# An antibody against Rpo11, mutation by mutation

A phenylalanine on a helix, flanked by charged residues, marked this site on DNA-directed RNA polymerase subunit Rpo11. Nearby strands and loops added hydrophobic side chains and further charges. The binder was an antibody Fv. All structures and binding effects described here were computed; none were measured.

Target sequence: MKISNFMEISVVKKDDKTLLLEFKDESFTLTNVLREFLFKDENVLEAADFQEHPLLENPKLWVKVEKGSPITALKKAARNALKEVEQLKKEVEKTLG

Starting antibody: VH: QVQLKQSDAELVKPGASVKISCKASGYGLFYGATHWVKQKPEQGLDWIGYIVEYKGKIKYNEKFKDKVTLTADKSSSTASMHLNSLTSEDSAVYFCKRQIGFEYYWGQGTTLTVSS VL: DILMTQSHKFMSTSVGDRVSITCKASQDVSKSLAWYQQKPGRSPKVLIYSASNRQTGVPDRFTGSGSGTDFTLTISNVQSEDLTDYFCQQDQETPLTFGVGTKLELK

Predicted complex (target, then binder):
């Protein structure tokens, strides 16, 4: 089943508490960043990303939550990643002008 | 491939303590929970608890909280379960289990026999 | 704690038959239910996750159904290797709980 809000993302498998996604035409860097923010979420029990063949396969990310929806956890992780990038931008402007 | 290898069977005396280990190898060792399950001969399974290795988060089934201590060592990819004050009721096969995505991995089981 | 009840400890069947093993939860677990097969001396093997999804490598004669509190594992065209133990397990909330199991035997 696809998550229709993200043209670059497809749902490989899901259930009430677990989500496995494939990120089409993306680098492993994005899934690594998302994994790190997911793991900071107290509601996230499991998070990992993998890419068996970097030149042939898209990266995948999975997440399992204790309560609620893994989609909510993923959205929160994405928002927190955005906040970090915004803070980096401010620091660059402050330091380099 | 992900594999969970548990320590060898134990024969121990009542009142002793024991450590059962579960070493993970292969892809997907990180960022998940290791669950522990008890199975007495000819009986069902009891969930003991889990430890989230990366976070150090632990949750125990209330039935086992005074019997069991769960630990994990990230550098060796080993989760361990410590059982104290052993009695014959602790004689069982103990399994470690991990779920990674939608793949399920179980250790081979460790048989604990508590006998005087 | 959510009690998982399998009403039949033993069920008799013949090779080629259809058999249904039931599991009832004491409260709503939505679709957070798995079915396991366990052969003597072996680790449990997941057959069905999320109530109805067949695990990779599991023959299509195994079918899971239900949601909420009532769940069924159906084995069509029973094979001799299917004559073993089956457990349900909920993971809706901790403590995770298992049914006591149903042993499928040759009639």
């Amino acid at each position: 089943m696809k998550i229709s809000n993200f043209m670059e993302i497809s749902v490989v498998k899901k259930d009430d508490k677990t989500l496995l996604l494939e990120f089409k035409d993306e680098s492993f860097t994005l899934t690594n960043v998302l994994r790190e923010f997911l793991f900071k979420d107290e509601n996230v029990l499991e998070a990992a990303d993998f890419q068996e063949h970097p030149l042939l396969e898209n990266p995948k990310l999975w997440v399992k939550v204790e309560k609620g929806s893994p989609i909510t956890a993923l959205k929160k992780a994405a928002r927190n990643a955005l906040k970090e990038v915004e803070q980096l931008k401010k620091e660059v402007e402050k330091t380099l002008g | 491939q992900v594999q969970l290898k548990q320590s060898d069977a134990e024969l121990v005396k009542p009142g002793a303590s024991v450590k059962i280990s579960c070493k993970a190898s292969g892809y997907g060792l990180f960022y998940g929970a290791t669950h522990w399950v008890k199975q007495k001969p000819e009986q069902g399974l009891d969930w003991i608890g889990y430890i989230v290795e990366y976070k150090g988060k632990i949750k125990y089934n209330e039935k086992f909280k005074d019997k069991v201590t769960l630990t994990a060592d990230k550098s060796s990819s080993t989760a361990s379960m410590h059982l104290n004050s052993l009695t014959s009721e602790d004689s069982a096969v103990y399994f470690c289990k991990r779920q990674i995505g939608f793949e399920y991995y179980w250790g081979q089981g460790t048989t604990l026999t508590v006998s005087s | 704690d959510i009690l998982m009840t399998q009403s039949h400890k033993f069920m008799s069947t013949s090779v080629g038959d259809r058999v249904s093993i039931t599991c009832k939860a004491s409260q709503d677990v939505s679709k957070s239910l798995a079915w396991y097969q366990q052969k003597p001396g072996r680790s449990p093997k997941v057959l069905i996750y999320s109530a109805s999804n067949r695990q990779t490598g599991v023959p299509d004669r195994f079918t899971g159904s239900g949601s909420g509190t009532d769940f069924t594992l159906t084995i069509s065209n029973v094979q001799s290797e299917d004559l073993t133990d089956y457990f349900c397990q909920q993971d809706q909330e901790t403590p995770l709980t298992f049914g006591v199991g149903t042993k499928l035997e040759l009639k």

Numbering runs sequentially along each chain. Antibody residues are labelled heavy-chain or light-chain; all others, including that phenylalanine, F39, are the target's. Each round mutated the template, meaning the best design so far, and only an improvement replaced it.

## Round 1

Light-chain Q to L at position 92 was predicted to be tolerated. Both residues hydrogen-bonded to K17 through their backbone, an interaction that needs no particular side chain.

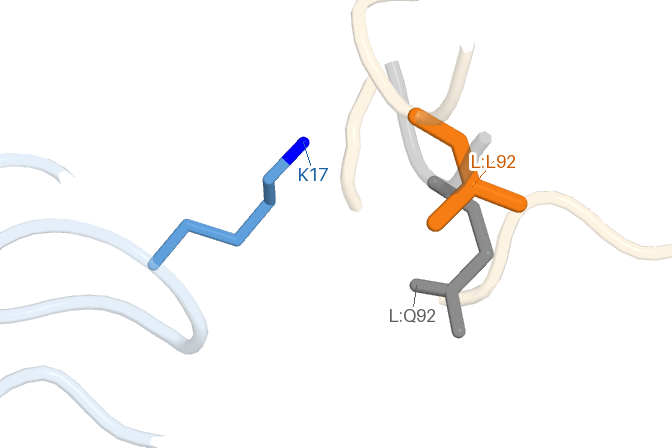
Light-chain Q to L at position 92 beside K17, with the old side chain gray, the new one orange and the target blue. Dashes in these pictures mark polar contacts in a single prediction; some don't hold up in repeat predictions, and the text doesn't count them.

## Round 2

Heavy-chain G to D at position 32 and I to V at position 100, with light-chain S to R at position 50, made predicted binding far weaker. In the template, heavy-chain G32 lay near E46, heavy-chain I100 grazed W62, and light-chain S50 hydrogen-bonded to D15. The variant could not be placed reliably, so repulsion between the new aspartate and E46 remained only a possibility.

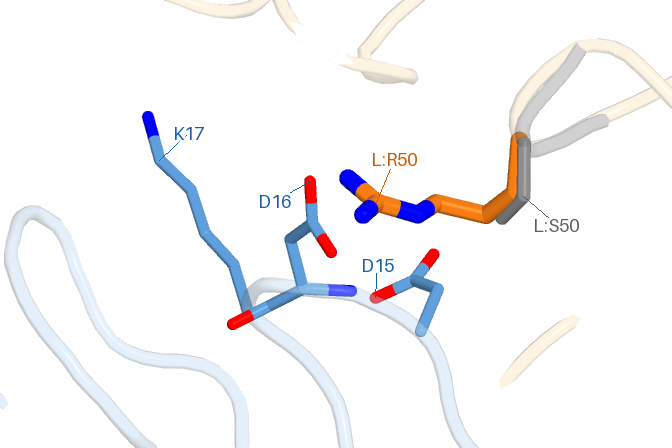
Light-chain S to R at position 50, overlaid on the template's pose near D15, D16 and K17.

## Round 3

Heavy-chain Y to K at position 50 and Y to A at position 54 gave a poorer predicted binder. The first tyrosine had rested against L45; the second had touched F39 and hydrogen-bonded to E36. Losing hydrophobic cover may have mattered, but the new pose was uncertain.

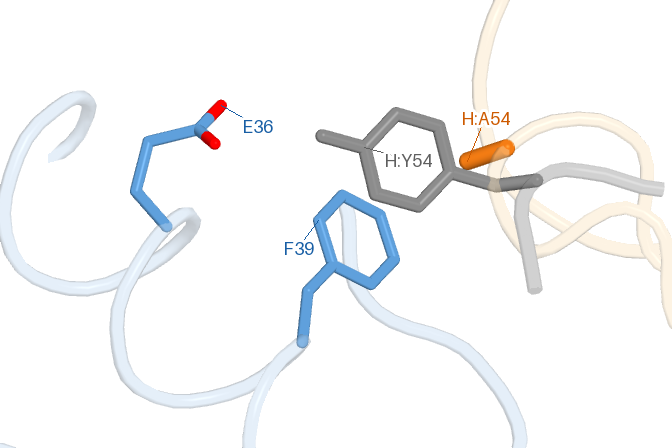
Heavy-chain Y to A at position 54, with E36 and F39.

## Round 4

Heavy-chain Y to N at position 50 and K to I at position 55 left predicted binding about level. Asparagine gave up the L45 contact. Isoleucine still touched F39 but lacked lysine's hydrogen bonds to the backbones of F39, D41 and V44. Other polar contacts also disappeared, perhaps offset by new packing against E36, A48 and E52.

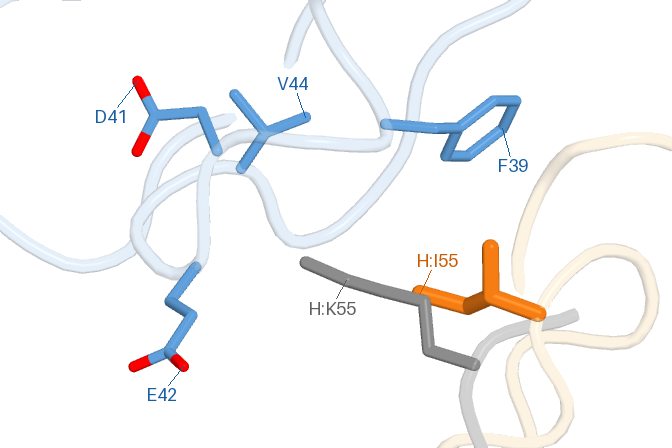
Heavy-chain K to I at position 55, with F39, D41, E42 and V44.

## Round 5

Heavy-chain Y to N at position 27, Y to H at position 31 and A to E at position 33 were predicted to destabilize the complex severely. The tyrosines had covered F50, R35 and F39, and the alanine had sat near E46. Lost packing and charge repulsion were plausible causes, though no dependable pose emerged.

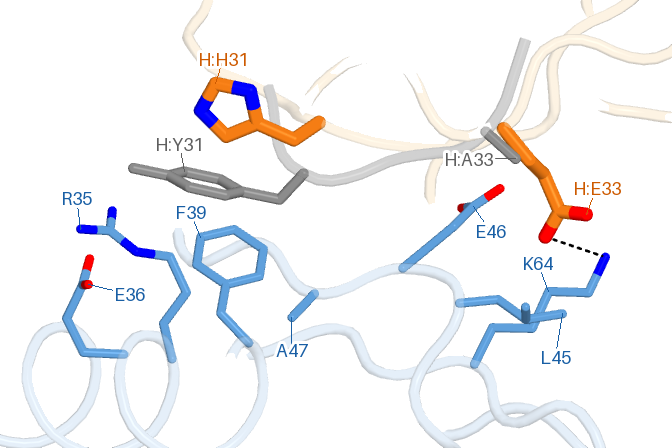
Heavy-chain Y to H at position 31 and A to E at position 33, near R35, F39 and E46.

## Round 6

Heavy-chain Y to V at position 54 and F to E at position 102 were predicted to be tolerated. Valine kept the F39 contact without the hydrogen bond to E36. Glutamate lost contact with K14 and T18 but formed a possibly compensating salt bridge with K13.

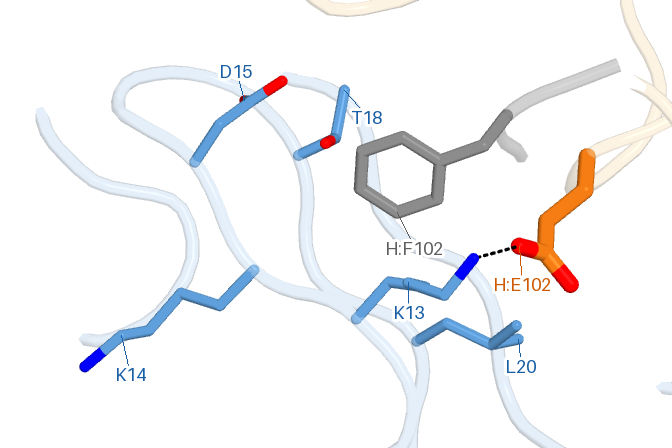
Heavy-chain F to E at position 102, with K13, K14, T18 and L20.

## Round 7

Heavy-chain Y to V at position 50 weakened predicted binding. Tyrosine had reached L45, whereas the shorter valine made no lasting contact. That reach appeared useful, and the accompanying changes in round 4 may have masked its loss.

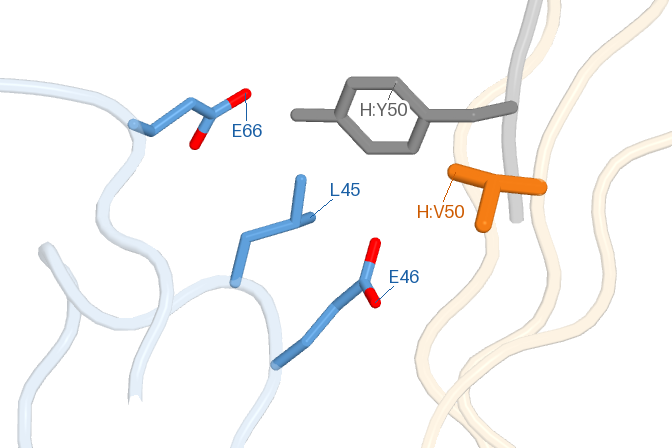
Heavy-chain Y to V at position 50, with L45, E46 and E66.

## Round 8

Heavy-chain F to L at position 102 and light-chain S to K at position 30 were predicted to stabilize the complex, and both entered the template. Leucine retained packing against K13 and L20, while lysine replaced a hydrogen bond to the acidic D16 with a salt bridge. Elsewhere, new packing appeared against L45, F50 and K13, and hydrogen bonds to A47 and K64 were lost. Neither mutation could be credited alone.

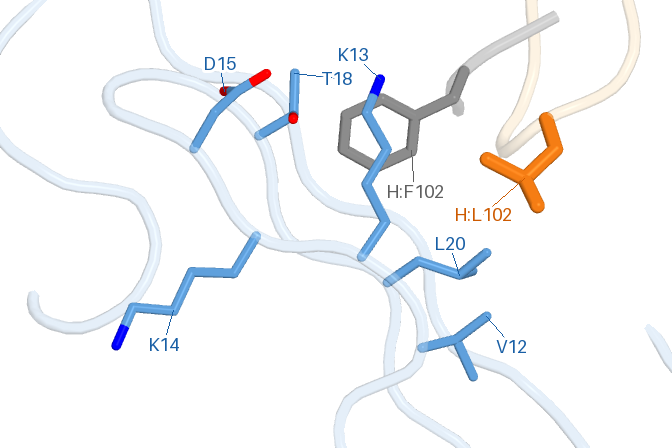
Heavy-chain F to L at position 102, with K13, K14, T18 and L20.

## Round 9

Heavy-chain Y to L at position 50 and V to T at position 52, with light-chain Y to F at position 49, produced a much poorer predicted binder. Both heavy-chain residues had contacted L45, the tyrosine also hydrogen-bonding to E66, while light-chain Y49 had leaned on K13. Disturbed packing around L45 may have contributed, but the variant had no trustworthy pose.

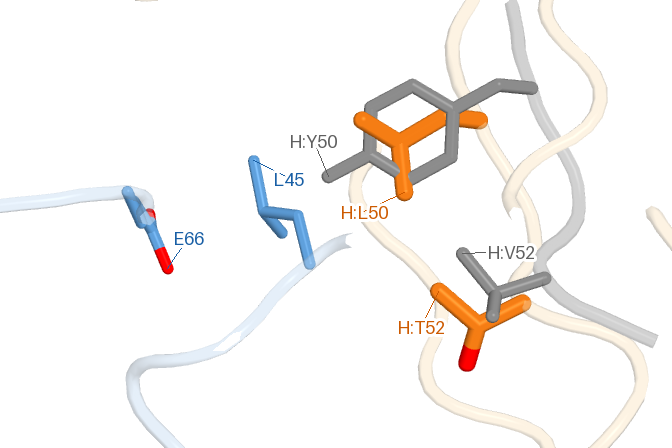
Heavy-chain Y to L at position 50 and V to T at position 52, with L45 and E66.

## Round 10

Heavy-chain L to F at position 29 and light-chain D to N at position 91 were predicted to be damaging. Heavy-chain position 29 made no steady contact with either side chain. The neutral asparagine lost aspartate's salt bridge with K64, a likely cause, although the phenylalanine could have acted indirectly.

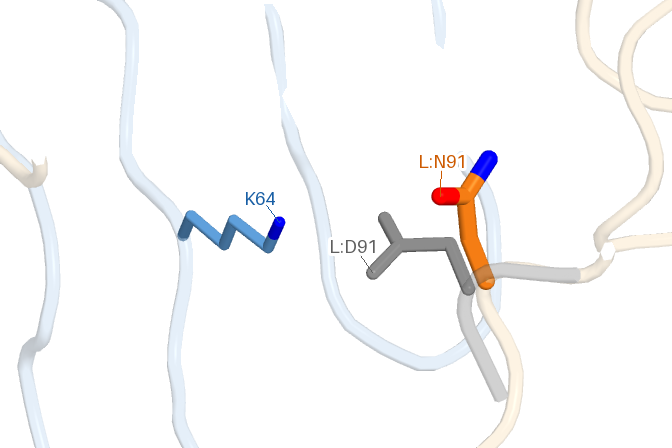
Light-chain D to N at position 91, with K64.

## Round 11

Heavy-chain G to L at position 32 strengthened predicted binding and was carried forward. Glycine had only brushed E46; leucine packed against both E46 and A48. This lone mutation apparently filled spare room, without the negative charge that aspartate had brought in round 2.

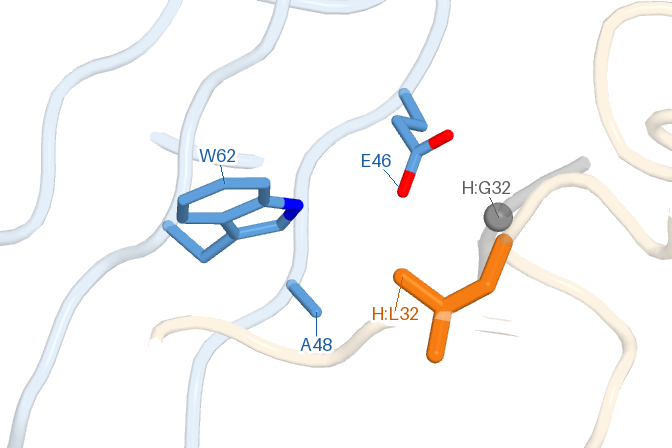
Heavy-chain G to L at position 32, with E46, A48 and W62.

## Round 12

Heavy-chain E to K at position 103, with light-chain S to F at position 32 and Q to A at position 55, gave a better predicted binder that became the template. Where serine had scarcely reached D16, phenylalanine lay against D15, D16 and K17: even charged residues offer carbon surfaces to a ring. Light-chain D91 also regained a backbone hydrogen bond to K17. The other mutated positions made no persistent contacts but may have contributed.

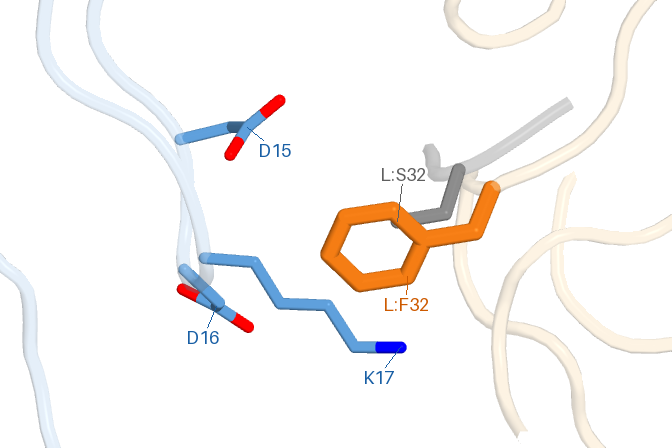
Light-chain S to F at position 32, with D15, D16 and K17.

## Round 13

Heavy-chain Y to W at position 31, with light-chain Y to D at position 49 and Q to N at position 92, left predicted binding essentially unchanged. Tryptophan added contact with A48 but lost a hydrogen bond to R35. Aspartate paired with K13 while approaching the like-charged D15, and asparagine preserved the backbone bond to K17. The D16 salt bridge disappeared; overall, gains and losses seemed to cancel.

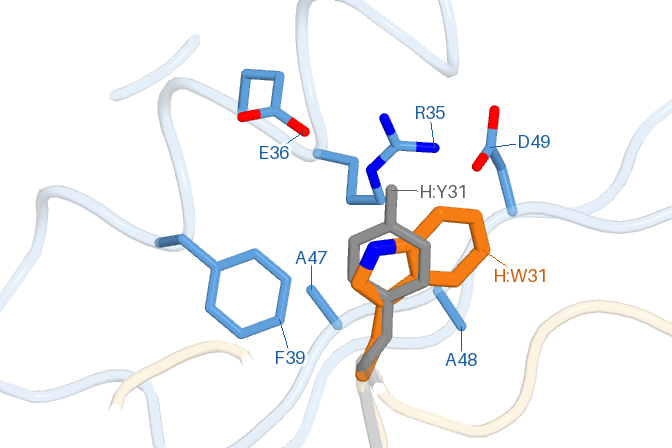
Heavy-chain Y to W at position 31, with R35, F39 and A48.

## Round 14

Heavy-chain I to Y at position 100 and G to W at position 101 were predicted to destabilize the complex. Tyrosine lost isoleucine's contact with F50, yet tryptophan packed against L20, F50 and W62. The contacts alone did not explain the result; replacing a flexible glycine may have strained the loop.

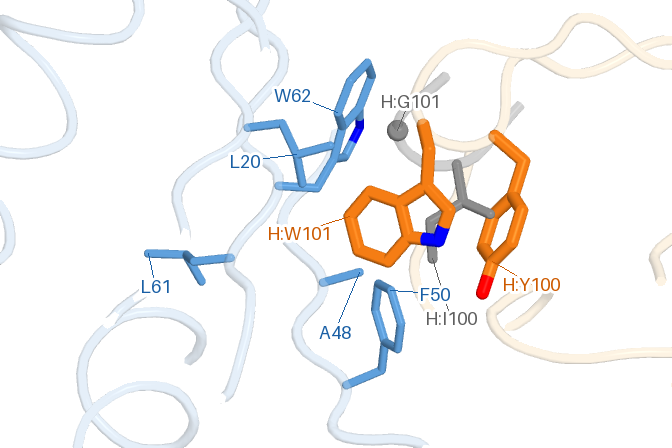
Heavy-chain I to Y at position 100 and G to W at position 101, with L20, F50 and W62.

## Round 15

Heavy-chain Y to W at position 31, K to W at position 55 and L to D at position 102 made predicted binding much weaker. Lysine's hydrogen bonds to the D41 and V44 backbones vanished, as did leucine's K13 contact and the D16 salt bridge. Each position had accepted a substitution earlier, so these particular side chains, or their combination, were probably responsible.

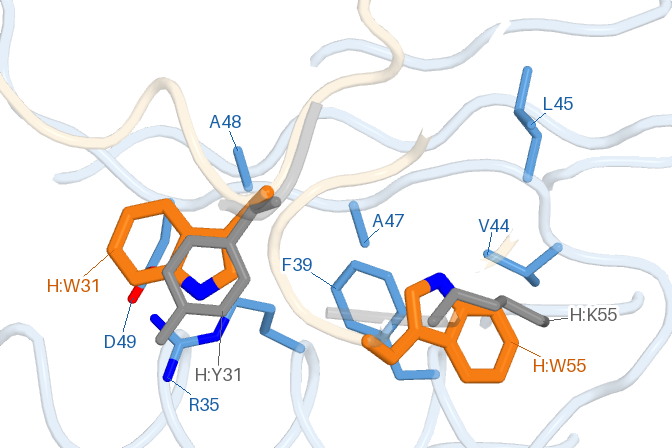
Heavy-chain Y to W at position 31 and K to W at position 55, with R35, F39 and V44.

## Round 16

Heavy-chain F to G at position 30, Y to L at position 54 and I to L at position 100 were predicted to be advantageous, and all were kept. The leucines maintained contact with F39 and F50, respectively, and glycine lightly touched F39. Heavy-chain Y31 took over hydrogen bonding to E36 and recovered its backbone bond with A47, suggesting that its loop had settled more favorably.

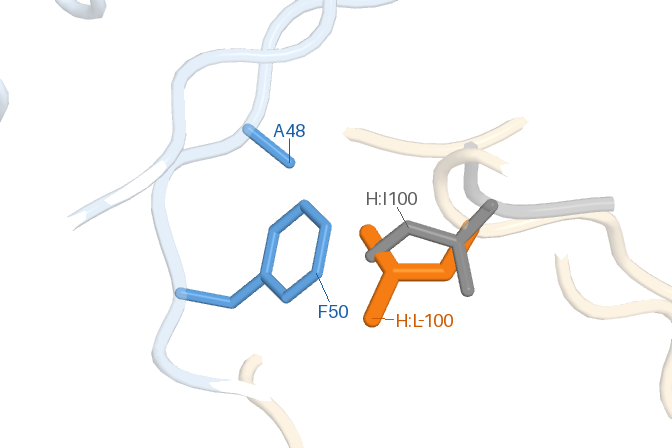
Heavy-chain I to L at position 100, with A48 and F50.

## Round 17

Light-chain N to D at position 53 was predicted to be neutral and was not kept. Neither side chain steadily engaged the target.

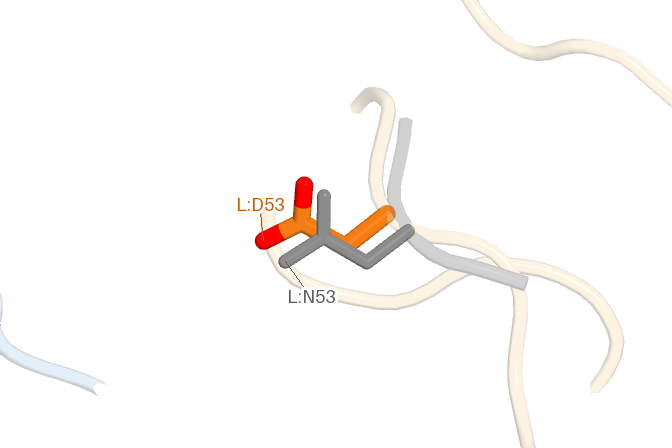
Light-chain N to D at position 53, with no target residue near enough to draw.

## The final design

The template from round 16, which also carried the mutations of rounds 8, 11 and 12, was best overall. It was a far better predicted binder than the start, with a confidently modelled interface.

Final antibody: VH: QVQLKQSDAELVKPGASVKISCKASGYGLGYLATHWVKQKPEQGLDWIGYIVELKGKIKYNEKFKDKVTLTADKSSSTASMHLNSLTSEDSAVYFCKRQLGLKYYWGQGTTLTVSS VL: DILMTQSHKFMSTSVGDRVSITCKASQDVKKFLAWYQQKPGRSPKVLIYSASNRATGVPDRFTGSGSGTDFTLTISNVQSEDLTDYFCQQDQETPLTFGVGTKLELK

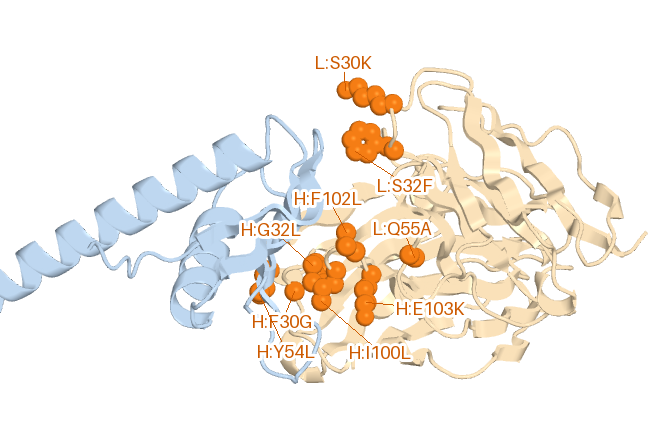
The final complex, with the target pale blue, the antibody pale orange and side chains differing from the start as orange spheres.

## What the predictions favored

The predictions favored hydrophobic cover over F39, L45, A48, F50 and L20. Heavy-chain tyrosines at positions 27, 31 and 50 supplied it, together with valine at 52 and leucines at 32, 54, 100 and 102. Single mutations supported heavy-chain L32 and Y50 most directly.

Around that patch, the favored design matched charges: light-chain K30 with D16, light-chain D91 with K64, and heavy-chain K57 with E66. Heavy-chain K55 bonded to the target backbone, and light-chain F32 laid a ring against D15 and K17. Light-chain position 92 accepted different side chains.

The predictions argued against shortening heavy-chain Y50. More tentatively, because these mutations came in groups, they disfavored acidic residues near E46, neutralizing light-chain D91, and bulky aromatics at heavy-chain positions 55, 100 and 101.